The binder covered a surface where a helical stretch of the target ran beside a β-strand, with hydrophobic side chains between them and acidic residues at one end. The target was a HalOD1 output domain-containing protein from an unclassified Halomarina, possibly just one domain of it, and the binder was a 65-residue miniprotein. All structures and effects on binding here were predicted by a model, and none was measured.

Target sequence: MYAEDQDEFVLRYDVEPGVRISTAVAEATAIASRSAVSDLPPLTEAVDPDALDALSEAVGFGSFSFSYNGYQVTIDGVDAVILTRGDADGGIPG

Starting binder: SEEVFHFFARRRFTDAEIEEIVRLLRRLYRREARREGLERRIYVDRYVDEDGEPVLDIEVRLRPP

Predicted complex (target, then binder):
């Protein structure tokens, strides 16, 4: 009925050919949080960036999402990183 | 358990492709799971939707043992 836990759009980052998805995620979240990439929690502490890049290539035309640095990160195909912000960090027991 | 990853696609994947995706997902969260003493639970759902399209839906949750 109401838009429960509806994520709010924060940023769309267009990924240019040849740019690693892991790099694009780090850059997009730095922009969204108004931080330098070096000031963010290292991506490697949340996810393995080489595995992220390989996963993006393996899924190809689909899209997928994960949580990083307080954002919901969505990879849309191989050409966009979309950041949204949800109401909860997922700590509410289900 | 906390959902840390969600993948959704409307296309057919072979079993081999799905196995590779699952392997990469285990690798993706290996360090965090080990550091926090958590188990990686991967849920794979495959079905055909109302339009006849194959769907693959994968979630990863980290939870205490």

At the start, the binder's first strand laid F5 and F7 against the target's L55, V59 and F64. Its first helix ran from target V59, past L55 and A51, to the acidic D48 and E45. Below, edited residues are the binder's and the partners they touched are the target's.

## Round 1: I21P and Y29L

Both edits fell in the first helix, where I21 rested on V59 and Y29 grazed V47 and F66. The pair was predicted to be tolerated, with no real gain, so the starting sequence remained the working design. P21 only brushed L55, and L29 brushed A46 and V47. Binder L28 lost V47, but binder F5 picked up V47 and F66, and binder F13 reached F61, perhaps in compensation.

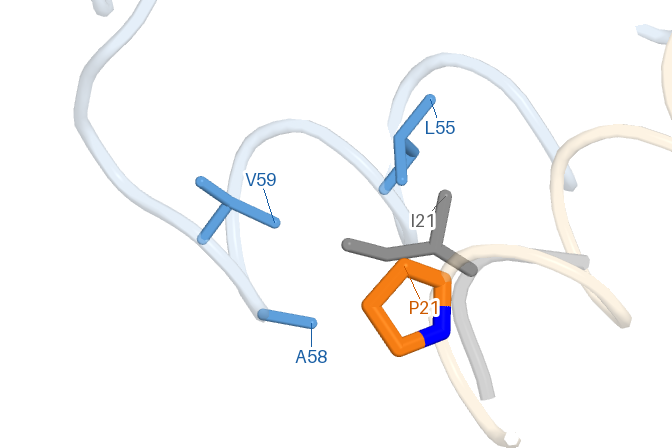
I21P is shown near target L55, A58 and V59, with the old side chain gray, the new one orange and target residues blue. Each close-up shows one of several predicted models, with close polar atoms joined by dashes; only those that persist from model to model count as bonds in the text.

## Round 2: F7V and L25F

F7, on the strand, lay against V59 and F64, while L25, on the helix, met L55. The edited design ranked about level and was not adopted. V7 kept only V59, but F25 reached both L55 and F64. A larger helix residue may have filled the room left by a smaller strand residue.

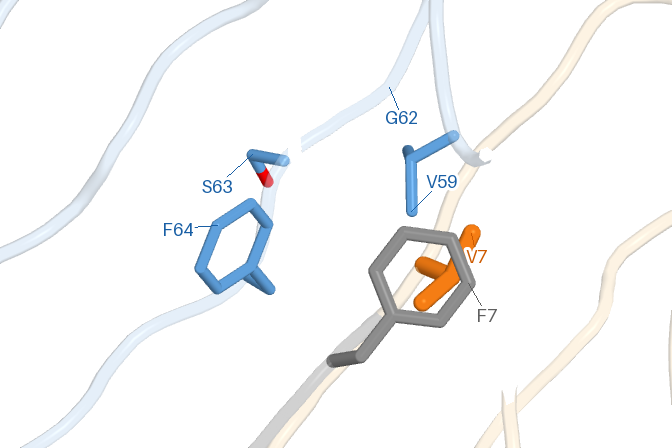
F7V is shown with target V59, G62, S63 and F64.

## Round 3: L28Q and R31P

L28 nestled among V47, A51 and L52 and made a backbone hydrogen bond with D48. R31 formed a salt bridge with E45. Replacing both was computed to be unfavorable, and the edits were dropped. The model could no longer place the binder reliably. A polar glutamine in a hydrophobic site, a proline in the helix or the missing charge could each have been responsible.

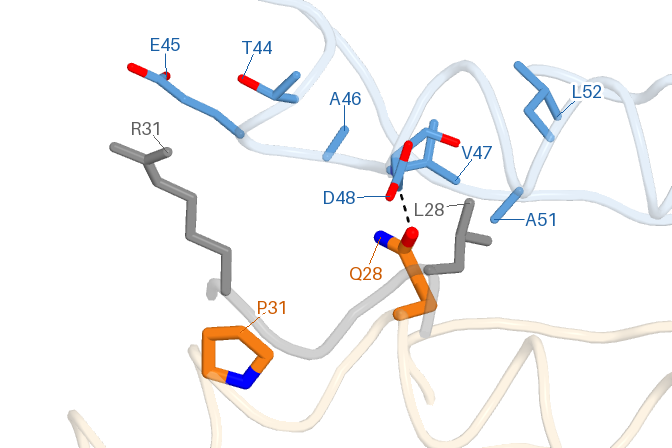
L28Q and R31P are shown beside target T44 to D48, A51 and L52.

## Round 4: E2Q

E2, near the start of the first strand, had no lasting contact with the target. Changing it to glutamine was predicted to be advantageous, and E2Q entered the working design. Q2 made no lasting contact either, so the contacts offered no explanation. Removing a negative charge might have eased long-range repulsion from this acidic target.

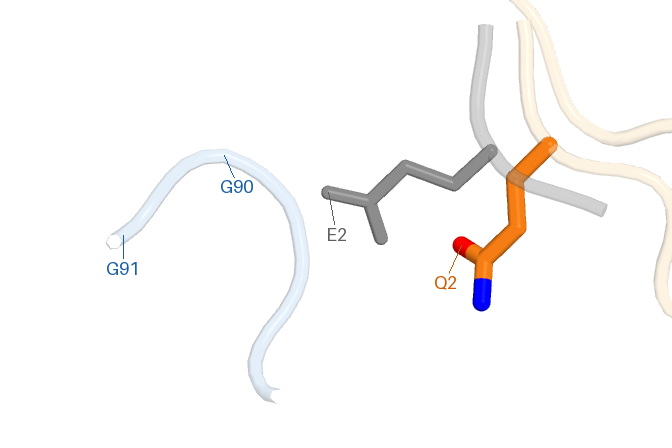
E2Q is shown with target G90 and G91.

## Round 5: L24F

L24 sat on the helix against A54 and L55. Phenylalanine here brought a large predicted loss and was discarded. No trustworthy arrangement of the complex emerged. The two helices probably lay too close at this point to admit a rigid aromatic ring.

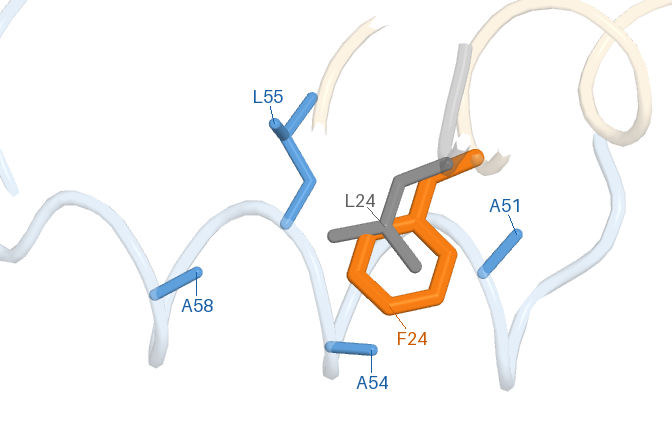
L24F is shown with target A51, A54, L55 and A58.

## Round 6: V4Y and F5L

On the strand, V4 lightly touched S65 and F66, and F5 pressed against L55 and F64. The double edit ranked worse and was set aside. Y4 found no stable partner, while L5 lay against S65 and F66 instead. Losing the ring's reach to L55 and F64 was a plausible cause, though the tyrosine could also have contributed.

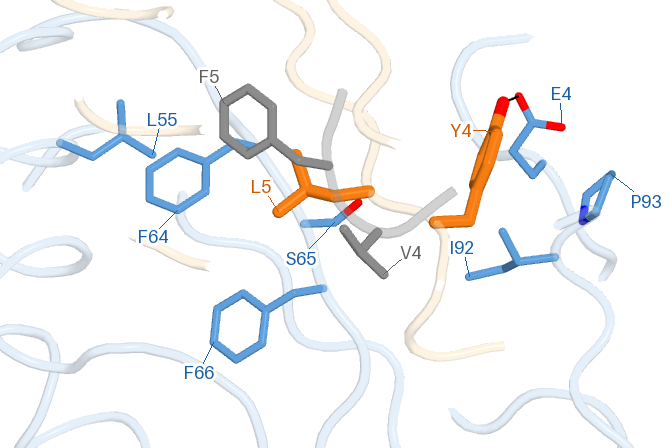
F5L and V4Y are shown with target E4, L55, F64, S65, F66, I92 and P93.

## Round 7: R35L

R35, far along the helix, gave a hydrogen bond to the backbone of E45 in the working design. Leucine was expected to reduce affinity, so arginine stayed. L35 had no persistent contact. Its side chain could neither donate that bond nor complement the nearby negative charge, which likely accounted for the result.

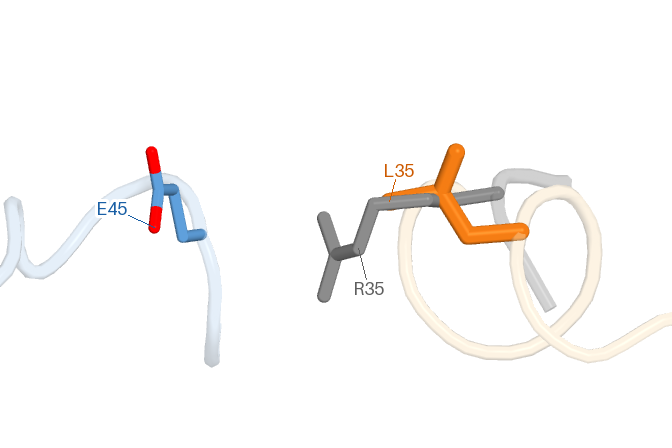
R35L is shown with target E45.

## Round 8: L28V

This time L28 was changed alone, in its site among V47, A51 and L52 and next to the D48 backbone. The edit was computed to be roughly neutral and was not kept. V28 met A51 and L55, while binder R31 gained contact with D48 and a hydrogen bond to the T44 backbone. A smaller hydrophobic residue apparently sufficed when its neighbors adjusted.

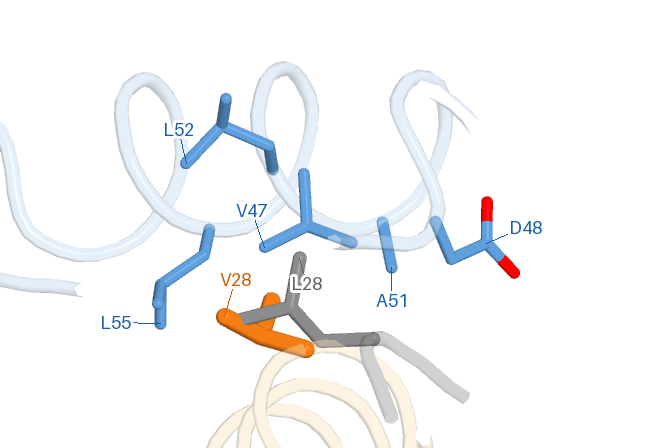
L28V is shown with target V47, D48, A51, L52 and L55.

## Round 9: R27F

R27 leaned on A51 from the helix, and in the starting complex it had also paired with D48. Phenylalanine was predicted to be severely damaging and was rejected. The binder's position became uncertain. Beside D48 and D50, a flexible, positive side chain probably suited the surface far better than a bulky neutral ring.

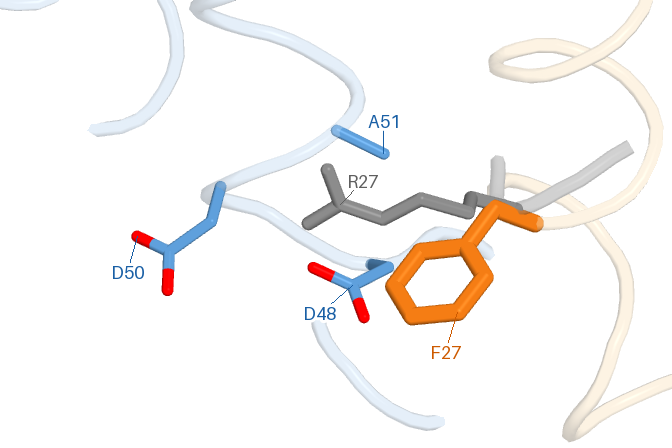
R27F is shown with target D48, D50 and A51.

## Round 10: L28P and R31I

L28 still occupied its hydrophobic site, and R31 now lay against T44 and hydrogen-bonded to it. This pair of edits gave a predicted loss, leaving the working design unchanged. Neither new residue held on to the target, and binder R27 and R35 lost their contacts too. New contacts at binder F5, H6 and F13 evidently did not compensate. Proline may have distorted the helix, but its effect could not be separated from the loss of arginine.

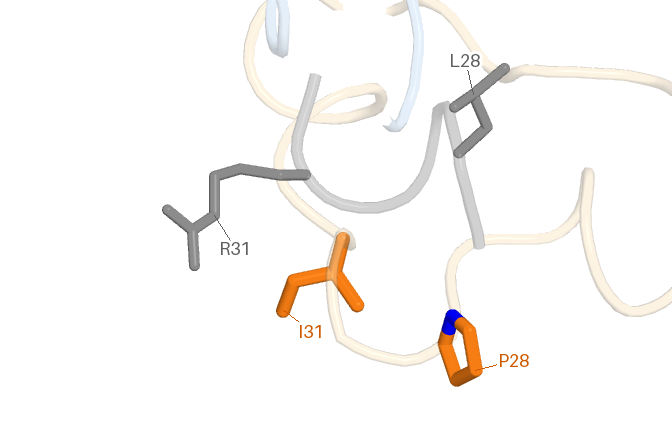
L28P and R31I are shown with the old binder laid onto the new pose, and no target residue near enough to draw.

## Round 11: E17H and E32R

Two helix glutamates were replaced: E17, which had no regular partner, and E32, which skimmed E45 and A46. The result ranked far better, and both edits joined the working design. H17 hydrogen-bonded to the A58 backbone, while R32 still only skimmed E45 and A46. Binder H6 also gained a backbone hydrogen bond with S65. The new bonds and reduced repulsion from the acidic target could all have helped, so neither edit could be credited alone.

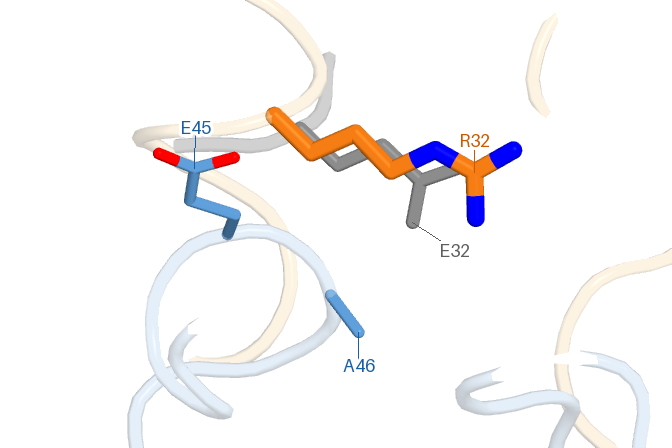
E32R is shown with target E45 and A46.

## Round 12: F5H and L25A

F5 and L25 converged on L55 from strand and helix, with F5 also touching F64. The edits were computed to be unfavorable and were not carried forward. H5 retained only F64, A25 hardly reached L55, and binder R11 lost a hydrogen bond to the V59 backbone. Together, the more polar ring and the shorter side chain probably left L55 poorly covered.

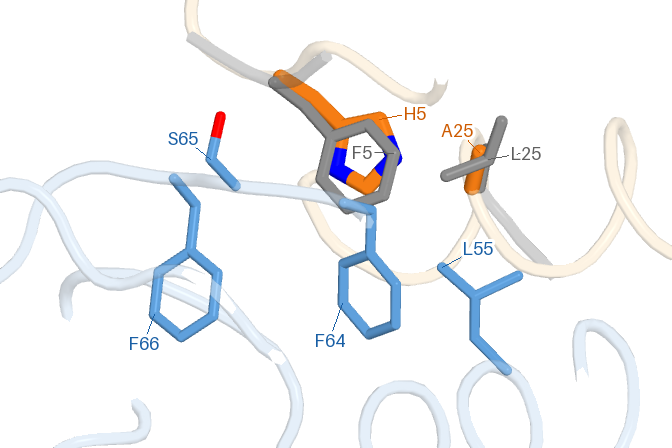
F5H and L25A are shown with target L55, F64, S65 and F66.

## Round 13: F7N

Asparagine replaced the strand's F7, which covered V59 and F64. The design ranked worse, and the edit was dropped. N7 merely grazed S63. Binder F5 lost L55, and the backbone hydrogen bonds from binder H6 to S65 and binder F8 to S63 disappeared. Hydrophobic packing at position 7 seemed to help hold the two strands together.

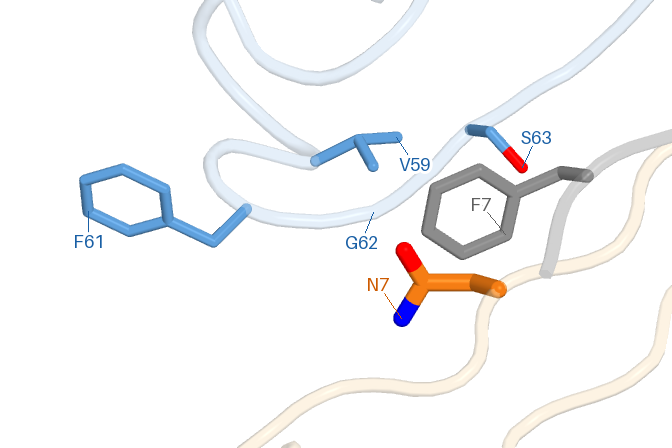
F7N is shown with target V59, F61, G62 and S63, with the old binder laid onto the new pose.

## Round 14: F7L and E20R

F7, against V59 and F64, was changed along with the helix residue E20, which just reached A58. The combination was expected to enhance affinity and became the working design. L7 preserved the packing on V59 and F64, and R20 only brushed A58, while binder I21 lost V59. The contacts did not explain the gain. Leucine may have fitted more comfortably, or the added positive charge may have helped.

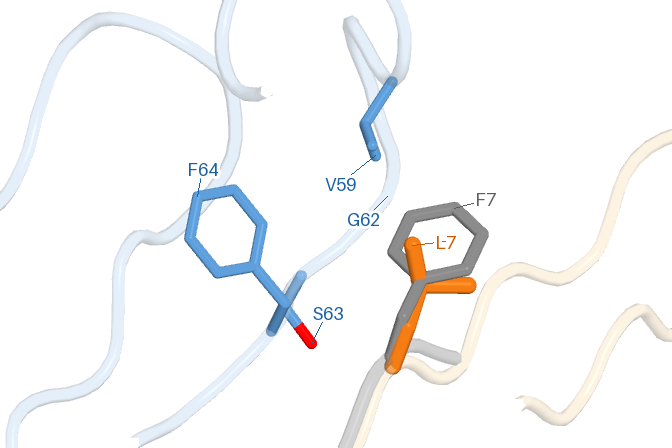
F7L is shown with target V59, G62, S63 and F64.

## Round 15: V4L

V4 made glancing contact with S65, F66 and S67 on the target strand. Leucine was predicted to be damaging, so valine was retained. L4 did form a backbone hydrogen bond with S67, which left the loss unexplained by contacts. Valine's β-branched shape favors strands and may have mattered here, as it may have in round 6.

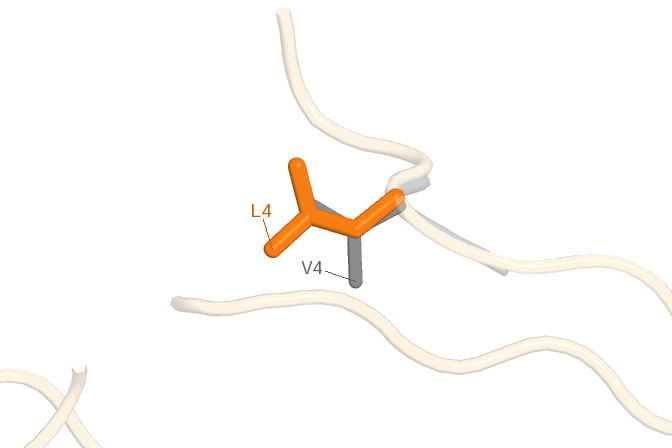
V4L is shown with no target residue near enough to draw.

## Round 16: F13Y

F13, in the loop before the helix, lay at the fringe of A58 and V59. Tyrosine made little predicted difference and was not adopted. Y13 settled against V59 and hydrogen-bonded to its backbone. That bond may simply have replaced one to water, bringing no net benefit.

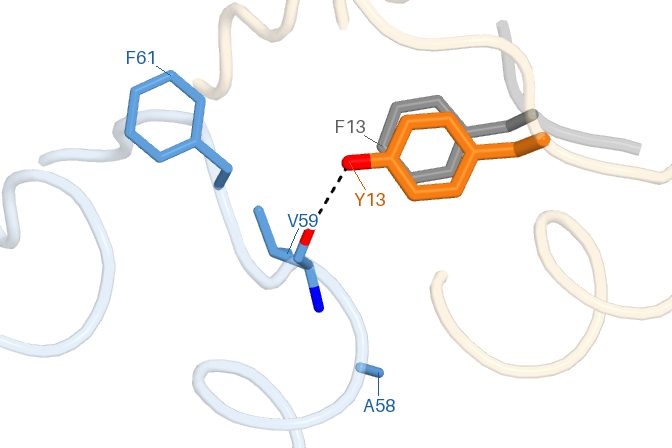
F13Y is shown with target A58, V59 and F61.

## What this target wants

The best design was the one from round 14, carrying E2Q, F7L, E17H, E20R and E32R. It ranked far better than the start, and its interface was predicted with confidence.

Final binder: SQEVFHLFARRRFTDAHIERIVRLLRRLYRRRARREGLERRIYVDRYVDEDGEPVLDIEVRLRPP

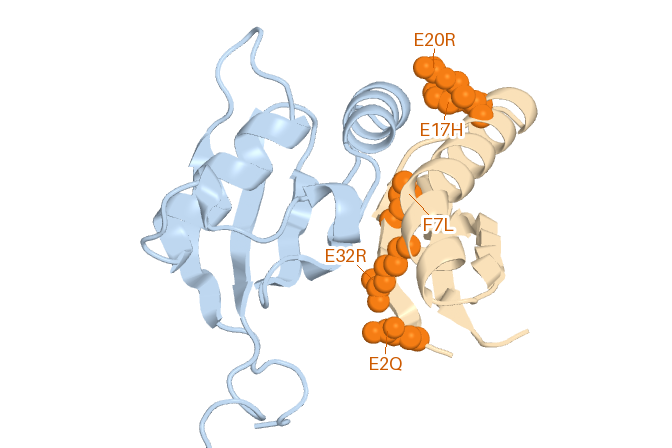
The whole final complex is shown with the target pale blue, the binder pale orange and the side chains that differ from the start as orange spheres.

The predictions favored a hydrophobic center, with binder F5, L7, L24, L25 and L28 covering target V47, A51, L52, A54, L55, V59 and F64. Position 5 did best as phenylalanine, though its replacements always came with another edit. Position 7 called for a hydrophobic side chain, and position 24 for leucine over phenylalanine, while position 28 accepted leucine or valine.

Around that center, the predictions favored backbone pairing of binder H6 and F8 with target S65 and S63, with valine kept at binder position 4. Binder R11 and H17 added hydrogen bonds to the backbone of target V59 and A58. Toward the acidic end, arginines were preferred at binder positions 27 and 35, and probably 31. Every retained round also removed glutamate from the binder, which suggested a preference for less negative charge.

The changes to avoid, by these predictions, were an aromatic ring at binder position 24 or 27, a small polar residue at 7, loss of R35, and paired edits that stripped packing from target L55 or put proline at binder position 28 or 31.